# Reading the MksE Surface One Change at a Time

The surface covered here is mostly helical. Greasy side chains form its middle, lysines, arginines and acids sit around them, and a few aromatic residues line one side. It belongs to MksE, a condensin complex protein from Alteromonadaceae, and the sequence shown may be only one domain of it. Condensin complexes help organise chromosomes.

The binder is a minibinder of three short helices. Every structure and every outcome below is computed by a prediction model; nothing has been measured in an assay.

Target sequence: MYNTDLSVEIYQTLTAGKIINNWMLNNSGQWISNPLFEEIMNNLSTYATQYEMSGQELVRNKDFVYLRKGAELSEDVKTDVTMKAALLLLMLGKYINEQNYRFSKLTEQNGGITKTDILALQEIDDVQELIEKARLKSDLYTEFKNVLINRNLLLELPGNERFILSDAGRTFYEEVVRLYLEPELHI

Starting binder sequence: MNEPLDKMFDRRLKLLIKILDEGDEELYYKVMMLQVFVAIKKIAGDEEDVEEMKKEIHKLIRDVENS

A model of the two together, with the target as the first chain:
């Protein structure tokens, strides 16, 4: 039996374009279970049907849920936000490698990237060229906020504009990066 | 170190720069769209068309690098 109060919050979250992660950060920067995710997974057929009736799809795995519009995948990808997310994550991967940071910098609570890191990333020559030619905002931190932080792909740690990838952010980052780790060996 | 990853990131960024420098915004959009499609399909567990999409992406990359 679904919970009415949680179903309203789920609807408001998903329709605002936010991802619902299985794990969230509390005010102390500790991982806790997300009750919205638990509610969806405990009542999966109910929630899947609700959004299917409005022409939408709940995309889920064991780690996160998000709402995909329509039957045509191209409509979701045509939104500038999804393509910007992939580009920003690619730039972030470049930065992490240039600084010789381990991937754990992006995933662990004692790591994290800061606003200062994003300002430094902005100064990489190839990144500056992409900002100009792909017509991104010159304030790359604003792009990170709108595209990644506000949509729950990056999560803020308490107290100092420091961020780590959510499970959804990590998964999307790894799929974007993995595409290029699969070389053209047979070609 | 991360030399294979570093070269991969450099290659990828320079590819996108080359496409945009040539003024081909439609090709930029197509390359980015296909990459996002592959990611979304794998996330959703719907891998039926993924290998064909990967082949198309690699073909586009090769055509750009050879132009």
């Amino acid at each position: 039996m679904y919970n009415t109060d949680l179903s309203v919050e789920i609807y408001q979250t998903l329709t605002a374009g936010k991802i619902i992660n299985n794990w969230m950060l509390n005010n102390s920067g500790q991982w806790i279970s997300n009750p919205l995710f638990e509610e969806i997974m405990n009542n999966l057929s109910t929630y899947a049907t609700q959004y299917e009736m409005s022409g939408q799809e709940l995309v889920r795995n064991k780690d996160f849920v998000y709402l995909r519009k329509g039957a045509e995948l191209s409509e979701d990808v045509k939104t500038d936000v999804t393509m910007k997310a992939a580009l920003l994550l690619l730039m972030l991967g470049k930065y992490i490698n240039e600084q010789n940071y381990r991937f754990s910098k992006l995933t662990e609570q004692n790591g994290g990237i800061t606003k200062t890191d994003i300002l430094a990333l902005q100064e990489i020559d190839d990144v500056q060229e992409l900002i100009e030619k792909a017509r991104l905002k010159s304030d790359l931190y604003t792009e990170f906020k709108n595209v990644l932080i506000n949509r729950n792909l990056l999560l803020e740690l308490p107290g100092n504009e420091r961020f780590i990838l959510s499970d959804a952010g990590r998964t999307f980052y790894e799929e974007v990066v993995r595409l290029y780790l699969e070389p053209e060996l047979h070609i | 170190m991360n030399e294979p990853l570093d070269k991969m990131f450099d290659r990828r960024l320079k590819l996108l720069i080359k496409i945009l420098d040539e003024g081909d915004e439609e090709l930029y959009y197509k390359v980015m769209m296909l990459q996002v499609f592959v990611a979304i399909k794998k996330i959703a567990g719907d891998e039926e068309d993924v290998e064909e999409m990967k082949k198309e992406i690699h073909k586009l990359i090769r055509d750009v690098e050879n132009s």

In the starting model, binder helix 1 runs along the target's L90, K94, D126 and L130, with F9 and I17 among its main contacts. Helix 2 crosses the target's M83 and F172, and helix 3 reaches L179. Each variant below is built on the running best and compared with it. Try to guess each answer before reading on.

## 1. D21S

D21 sits on helix 1 of the binder. What does D21S do?

The variant is predicted to bind more tightly than the starting design, so it becomes the running best. D21 packs against the target's K133 and forms a salt bridge with it; S21 keeps the packing but not the salt bridge. In helix 2, M33 also loses its contact with the target's V77. Losing a pair of opposite charges would normally be expected to cost something, so the contacts do not explain this gain.

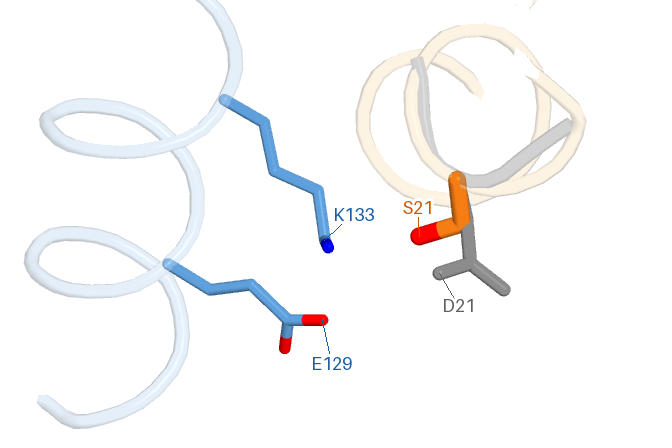
D21S with the target's E129 and K133: old side chain gray, new one orange, target residues blue. Throughout, dashed lines are the polar contacts of just the one model drawn; the description keeps to bonds found in a majority of the models.

## 2. L13F + S21Y + Q35M + I40M

Two changes fall on helix 1 (L13F, S21Y) and two on helix 2 (Q35M, I40M). How does the set compare?

It is predicted to bind far more weakly, and the running best stands. Yet F13 touches more of the target than L13 did, adding M91, D126, V127 and L130 to K94, and Y21 adds E129 to K133. M40 packs on Y66 and F172, where I40 made only slight contacts. Against that, M35 loses the hydrogen bond Q35 made to Y180, and K14 loses its salt bridge with D126. The larger side chains may crowd their neighbours, but no single change can be blamed.

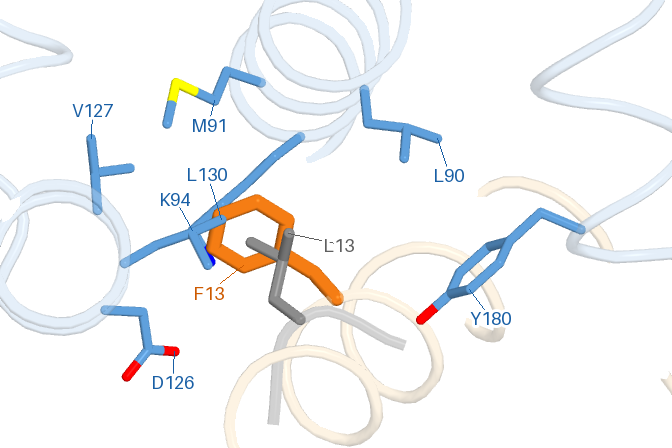
L13F, with the target's L90, M91, K94, D126, V127, L130 and Y180.

## 3. R11H + S21W + M33L + I43M

R11H and S21W are on helix 1, M33L and I43M on helix 2. Does the binder still hold its place?

The variant is predicted to bind far more weakly and is set aside. The model finds no placement it trusts, so there are no new contacts to compare. In the running best, I43 packs on the target's F64, T171 and F172, S21 touches K133, M33 has only slight contacts, and R11 has no steady one. Tryptophan is far bulkier than serine and may not fit beside K133, but the four changes cannot be separated.

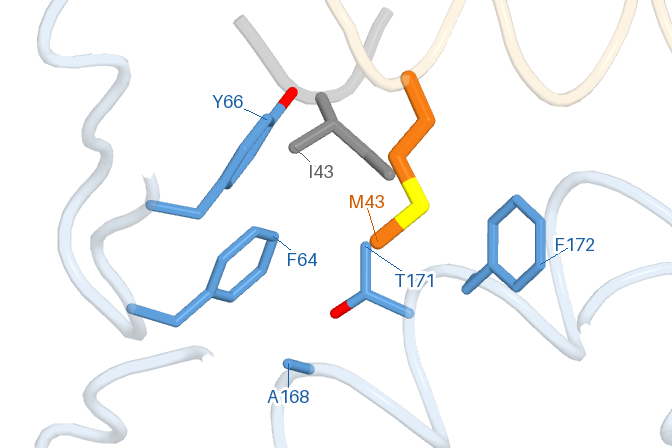
I43M, with the target's F64, Y66, A168, T171 and F172.

## 4. I40L + D46E

I40 is on helix 2 and D46 in the loop that follows it. What comes of I40L with D46E?

This pair is predicted to bind more tightly, and both changes are carried forward in a new running best. L40 makes the same kind of slight contact as I40, with the target's Y66 and T82, though no longer with R68. D46 has no steady partner, whereas E46 forms a salt bridge with R68 while lying near the like-charged E57. Glutamate's longer side chain may be what lets the acid reach R68. The pair was tried together, so the credit stays shared.

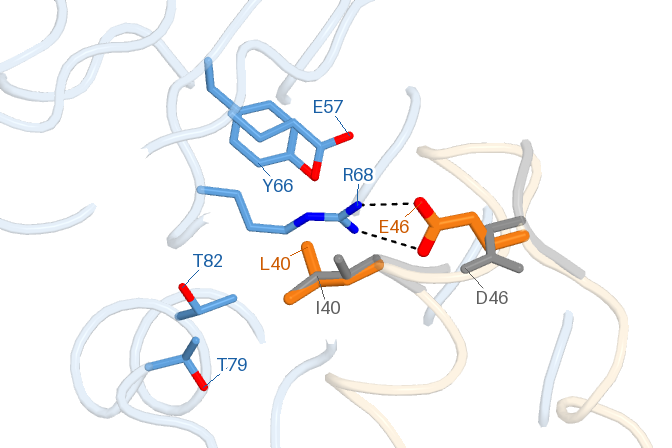
I40L and D46E, with the target's E57, Y66, R68, T79 and T82.

## 5. Y28L + H58Y

Y28L changes helix 2 and H58Y changes helix 3. Which way does the prediction move?

The variant is predicted to bind far more weakly, so Y28 and H58 remain. Y28 only grazes the target's L87 and A134, and L28 has no steady contact at all. H58 packs on L185; Y58 turns to L179 instead, packing on it and hydrogen bonding to its backbone. Elsewhere, E25 loses its salt bridge with R135. Leucine lacks tyrosine's aromatic ring, which may matter at 28, but this pair cannot show which change does the harm.

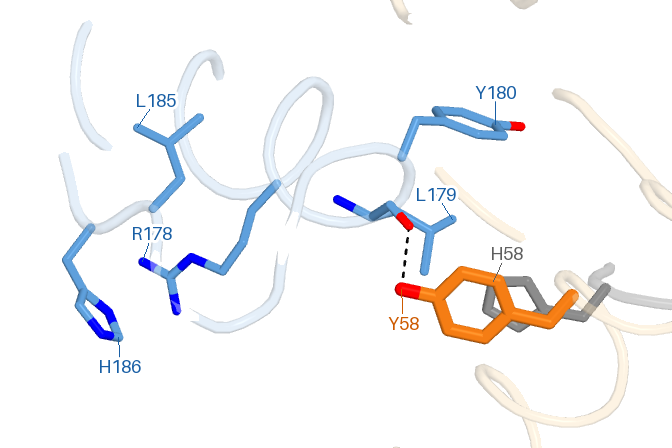
H58Y, with the target's R178, L179, Y180, L185 and H186.

## 6. A39I + K41R

Both residues are on helix 2. Do A39I and K41R shift the balance?

Hardly: the variant is predicted to bind about as tightly, and the running best is kept. A39 packs on the target's F172, and I39 adds E175 and V176. K41 has no steady contact, while R41 packs on L73. At the same time, R12 loses its side-chain hydrogen bond to the backbone of V176. The added packing may simply be offset by that loss.

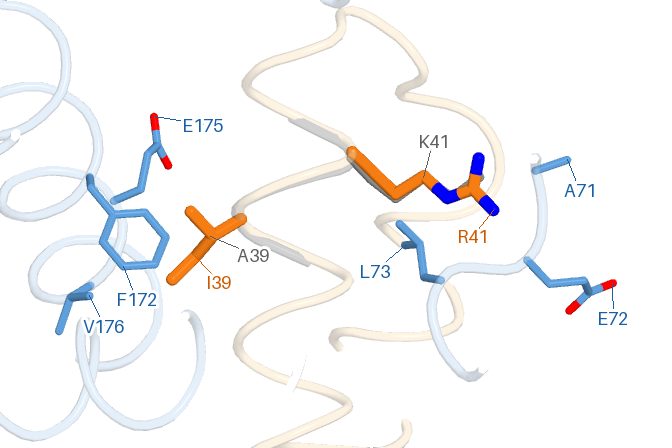
A39I and K41R, with the target's A71, E72, L73, F172, E175 and V176.

## 7. R11A + E65K

R11A trims helix 1, and E65K reverses a charge on helix 3. What is the effect?

The prediction is about level with the running best, which stays unchanged. R11 packs on the target's Y180, and A11 touches nothing steadily. E65 hydrogen bonds to Y180, while K65 packs on I187 instead. H58 gains a contact with E184 as I61 loses one with Y180. Both residues may contribute little, although opposing effects within the pair could also cancel.

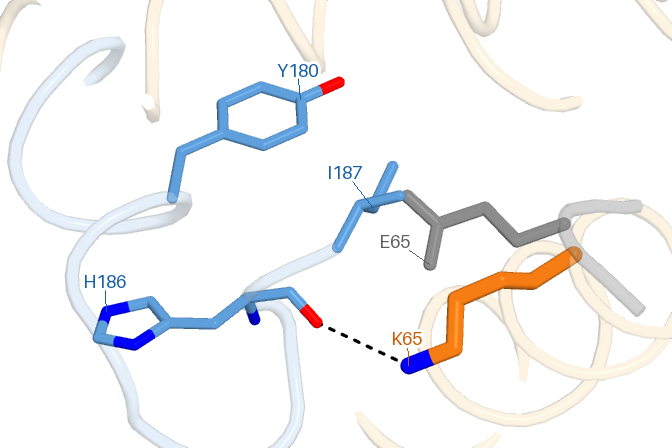
E65K, with the target's Y180, H186 and I187.

## 8. I17L + E46R + K55Q + E65V

The changes span helix 1 (I17L), the loop (E46R) and helix 3 (K55Q, E65V). How does the variant fare?

It is predicted to bind far more weakly, and none of the four is kept. L17 packs on the same target residues as I17: D126, E129 and L130. E46R swaps the pairing, with R46 bridging to E57 but now lying near the like-charged R68. Q55 loses K55's contact with L185, and V65 loses E65's hydrogen bond to Y180. Valine cannot replace that polar contact, but the contacts listed do not account for so large a drop.

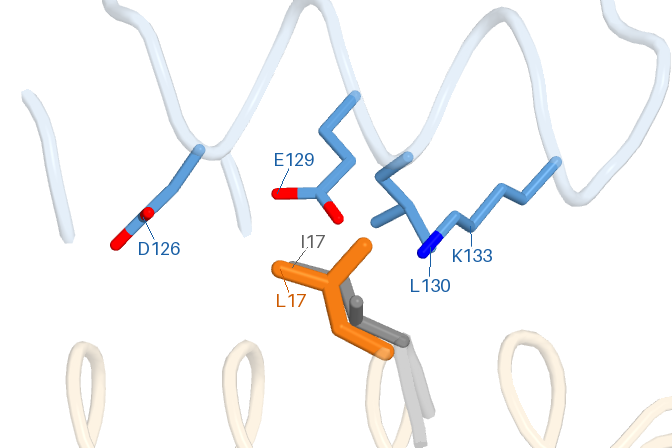
I17L, with the target's D126, E129, L130 and K133.

## 9. M1D + E25A + Q35Y + K42Q

M1D is at the start of the chain; E25A, Q35Y and K42Q are all on helix 2. Where does this lead?

The variant is predicted to bind far more weakly and goes no further. E25 forms a salt bridge with the target's R135, and A25 cannot. K42 bridges to both E175 and E182, while Q42 only packs on E175. Y35 keeps Q35's contact with L179 and adds Y180, and D1 loses a slight touch on N100. The loss of charged pairs at 25 and 42 is a likely contributor, though the set does not isolate it.

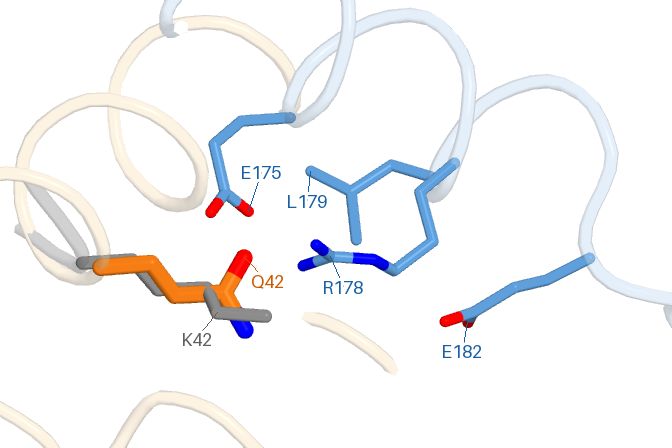
K42Q, with the target's E175, R178, L179 and E182.

## 10. F9Y + R11L + V36N + E65W

Helix 1 takes F9Y and R11L, helix 2 takes V36N, and helix 3 takes E65W. What does the model make of them?

It predicts far weaker binding, so the running best is untouched. F9 packs on the target's L90, G93, K94, N97 and V177. Y9 gains a hydrogen bond to Y173 but loses L90 and V177. N36 keeps T82 but not M83, and neither L11 nor W65 has the Y180 contact of the residue it replaces. Polar groups at 9 and 36 may suit these greasy neighbours poorly, though four changes share the result.

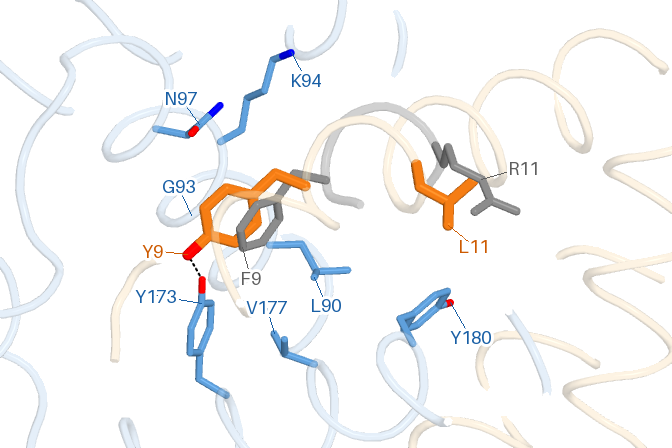
F9Y and R11L, with the target's L90, G93, K94, N97, Y173, V177 and Y180.

## 11. V36T + I57L

V36T is on helix 2 and I57L on helix 3. Do these modest swaps register?

They do: the pair is predicted to bind more tightly, and T36 and L57 join the running best. T36 still packs on the target's T82 and M83, and L57 still packs on L179. Nearby, Q35 gains V176, V38 gains L179 and A39 gains E175, while R12 loses L90 and its hydrogen bond to the backbone of V176. Threonine is close to valine in size, which may be why its contacts survive. Neither change can be credited alone.

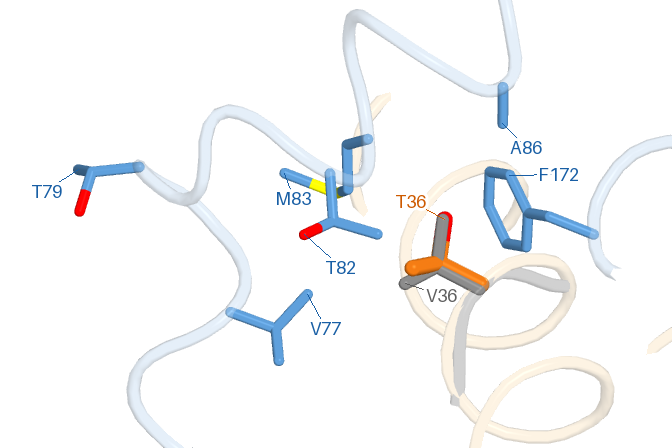
V36T, with the target's V77, T79, T82, M83, A86 and F172.

## 12. D6L + D10Y

Both acids are on helix 1. What happens when D6L and D10Y remove them together?

The variant is predicted to bind about as tightly, and D6 and D10 stay in the running best. L6 packs on the target's N97 and E98, where D6 barely reached N97. D10 has a salt bridge with K94 but also lies near the like-charged D126; Y10 only brushes both. Losing an attraction and a repulsion at once may roughly cancel out.

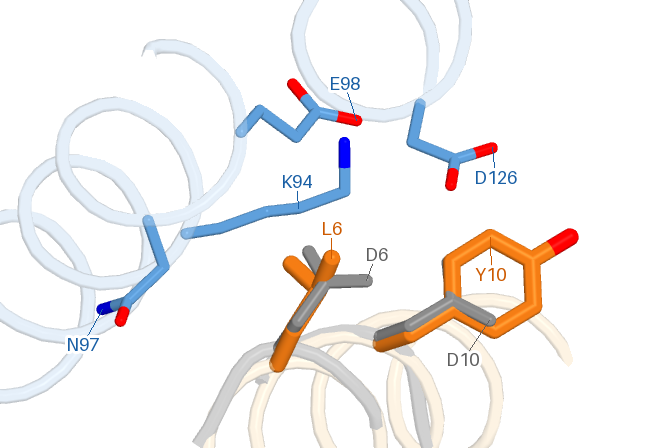
D6L and D10Y, with the target's K94, N97, E98 and D126.

## 13. K42R

K42 is on helix 2. Does it matter which positive side chain sits there?

Apparently not: K42R alone is predicted to bind about as tightly, and K42 is retained. K42 packs on the target's E175 and bridges to E175 and E182. R42 keeps the packing and the salt bridge with E182, and also packs on R178 despite the like charge. Both side chains are positive, which probably preserves the attraction to the acids.

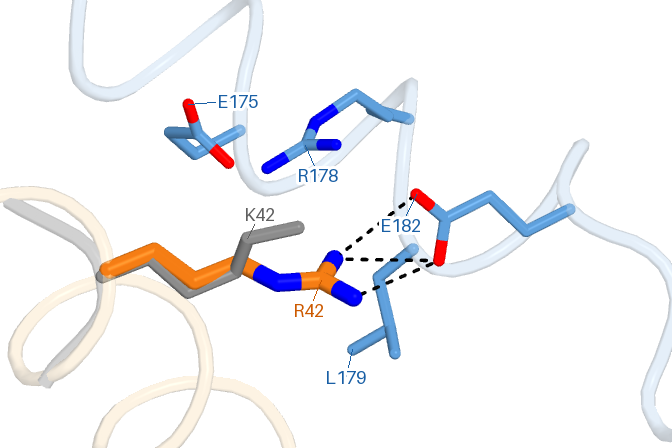
K42R, with the target's E175, R178, L179 and E182.

## 14. Y28D

Y28, on helix 2, now changes by itself. What does Y28D do?

It is predicted to bind far more weakly, and Y28 remains. The model no longer settles on a trustworthy placement, so the new contacts cannot be read. Y28 touches the target's L87 and A134 only slightly, so its contacts alone would not suggest so large an effect. A negative charge is likely to be unwelcome beside those two nonpolar residues.

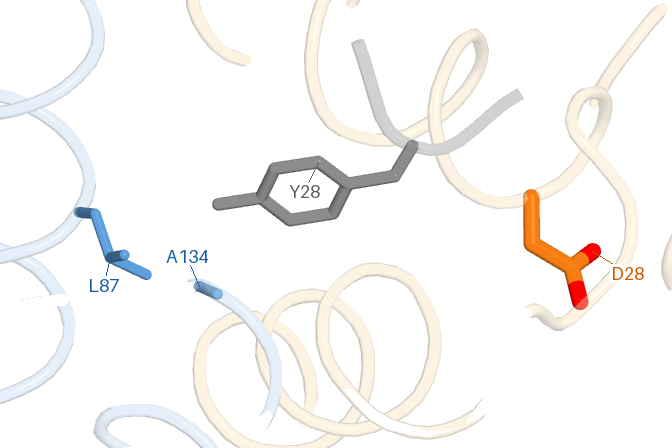
Y28D, laid onto the earlier design's pose, with the target's L87 and A134.

## 15. D10Q + I17W + F37S + E46Y

D10Q and I17W are on helix 1, F37S on helix 2 and E46Y in the loop. Where does the binder end up?

The variant is predicted to bind more weakly, and its pose shifts; the running best holds. W17 spreads over the target's L90, M91, K94, D126, V127 and L130 and hydrogen bonds to D126. Q10 packs on N97 but gives up the salt bridge with K94, S37 loses F37's packing on S74 and V77, and Y46 trades the salt bridge with R68 for packing and a hydrogen bond to E57. M8 loses Y180 and L181. Tryptophan's bulk may help push the helix out of place, but the other changes may contribute.

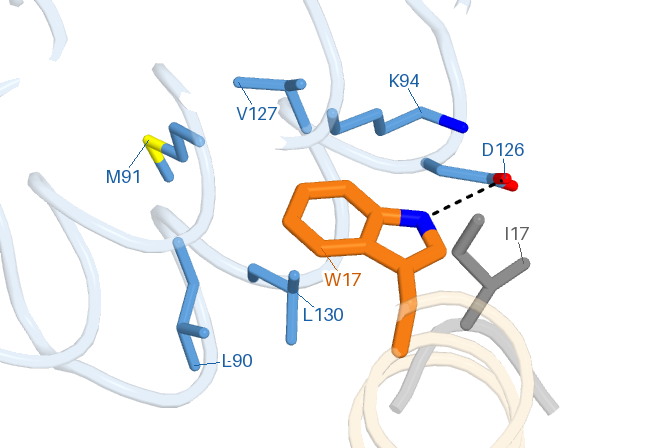
I17W, with the old binder laid onto the new pose and the target's L90, M91, K94, D126, V127 and L130.

## 16. E22D + M33Q + Q35V + E47K

E22D is on helix 1, M33Q and Q35V are on helix 2, and E47K is in the loop. What does the set achieve?

It is predicted to bind more tightly, and all four changes enter the running best. V35 packs on the target's V176 and Y180, giving up L179 and Q35's hydrogen bond to Y180. Q33 makes the same slight contacts as M33, with V77 and M83, and positions 22 and 47 touch nothing steadily before or after. F9 gains L181, while K42 and K54 each lose a salt bridge with E182. Nonpolar valine may suit V176, but the contacts do not settle which change matters.

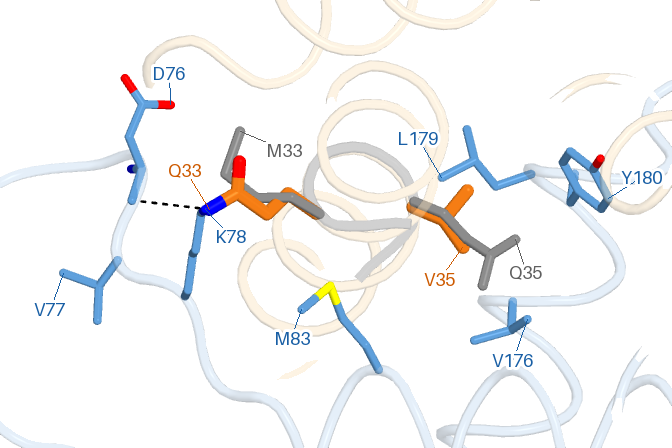
M33Q and Q35V, with the target's D76, V77, K78, M83, V176, L179 and Y180.

## 17. F9M + E65L

F9M is on helix 1 and E65L on helix 3. Can methionine stand in for phenylalanine?

Not in this pairing: the variant is predicted to bind far more weakly, with no placement the model trusts. F9 packs on the target's L90, G93, K94, N97, V177 and L181, while E65 has no steady contact in the running best. Methionine is nonpolar but lacks the aromatic ring, which may be what this site needs. E65L cannot be ruled out as a cause.

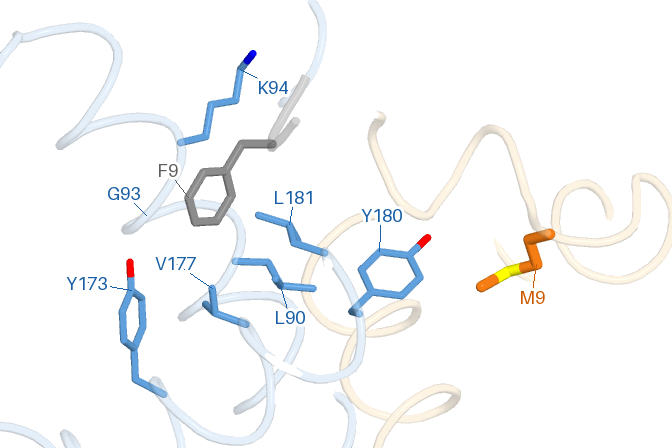
F9M, laid onto the earlier design's pose, with the target's L90, G93, K94, Y173, V177, Y180 and L181.

## 18. L16R + E25K

L16R is on helix 1 and E25K at the start of helix 2. How does the interface take two new positive charges?

Badly: the variant is predicted to bind far more weakly, again without a reliable placement, and neither change is kept. L16 packs on the target's Y180, and E25 forms a salt bridge with R135. A lysine at 25 would bring like charge towards R135, which probably hurts, but L16R may do as much harm.

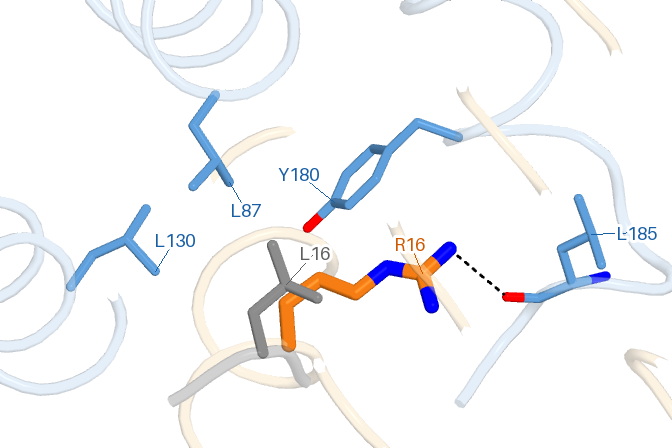
L16R, with the target's L87, L130, Y180 and L185.

## The best design

The overall best is the variant from section 16. It carries D21S, E22D, M33Q, Q35V, V36T, I40L, D46E, E47K and I57L, and is predicted to bind far more tightly than the starting design.

Final binder sequence: MNEPLDKMFDRRLKLLIKILSDGDEELYYKVMQLVTFVALKKIAGEKEDVEEMKKELHKLIRDVENS

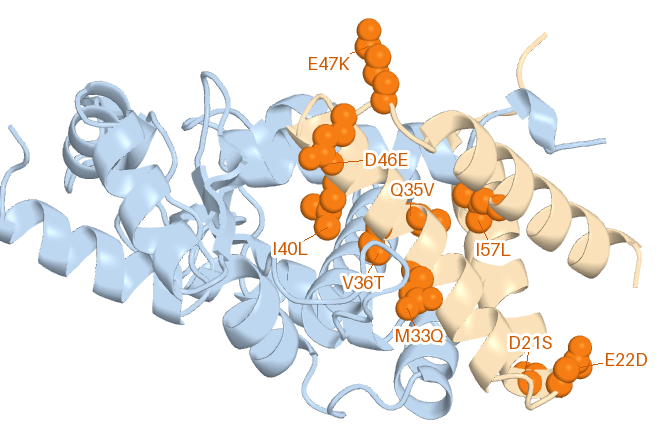
The whole final complex, target pale blue and binder pale orange, with the side chains that differ from the start as orange spheres.

## What this target wants from a binder

The predictions favor a nonpolar ridge on helix 1. F9 is its broadest contact, meeting the target's L90 and V177, and both tyrosine and methionine there appear only in far weaker variants. L16 and I17 continue the ridge towards Y180 and L130. On helix 2, I43 fills the site around F64 and F172. Because the replacements at these positions always came with other changes, their individual weight remains uncertain.

Charge should complement the target. An acid at 25 faces R135, and one at 46 faces R68; every replacement tried at 25, and both replacements of E46, came in weaker variants. Position 42 favors a positive side chain near E175, and arginine alone serves as well as lysine. Yet a salt bridge is no guarantee: D21S, tested alone, gives one up and is still predicted to bind more tightly.

Small or medium side chains seem to suit 21, 35 and 36: serine, valine and threonine sit in the best design, while tyrosine or tryptophan at 21, methionine or tyrosine at 35 and asparagine at 36 all occur in far weaker sets. Y28 should stay clear of negative charge, the clearest single warning here.

Finally, avoid judging a change by how much it touches. F13 and W17 both reach more of the target, yet their variants are predicted to bind more weakly.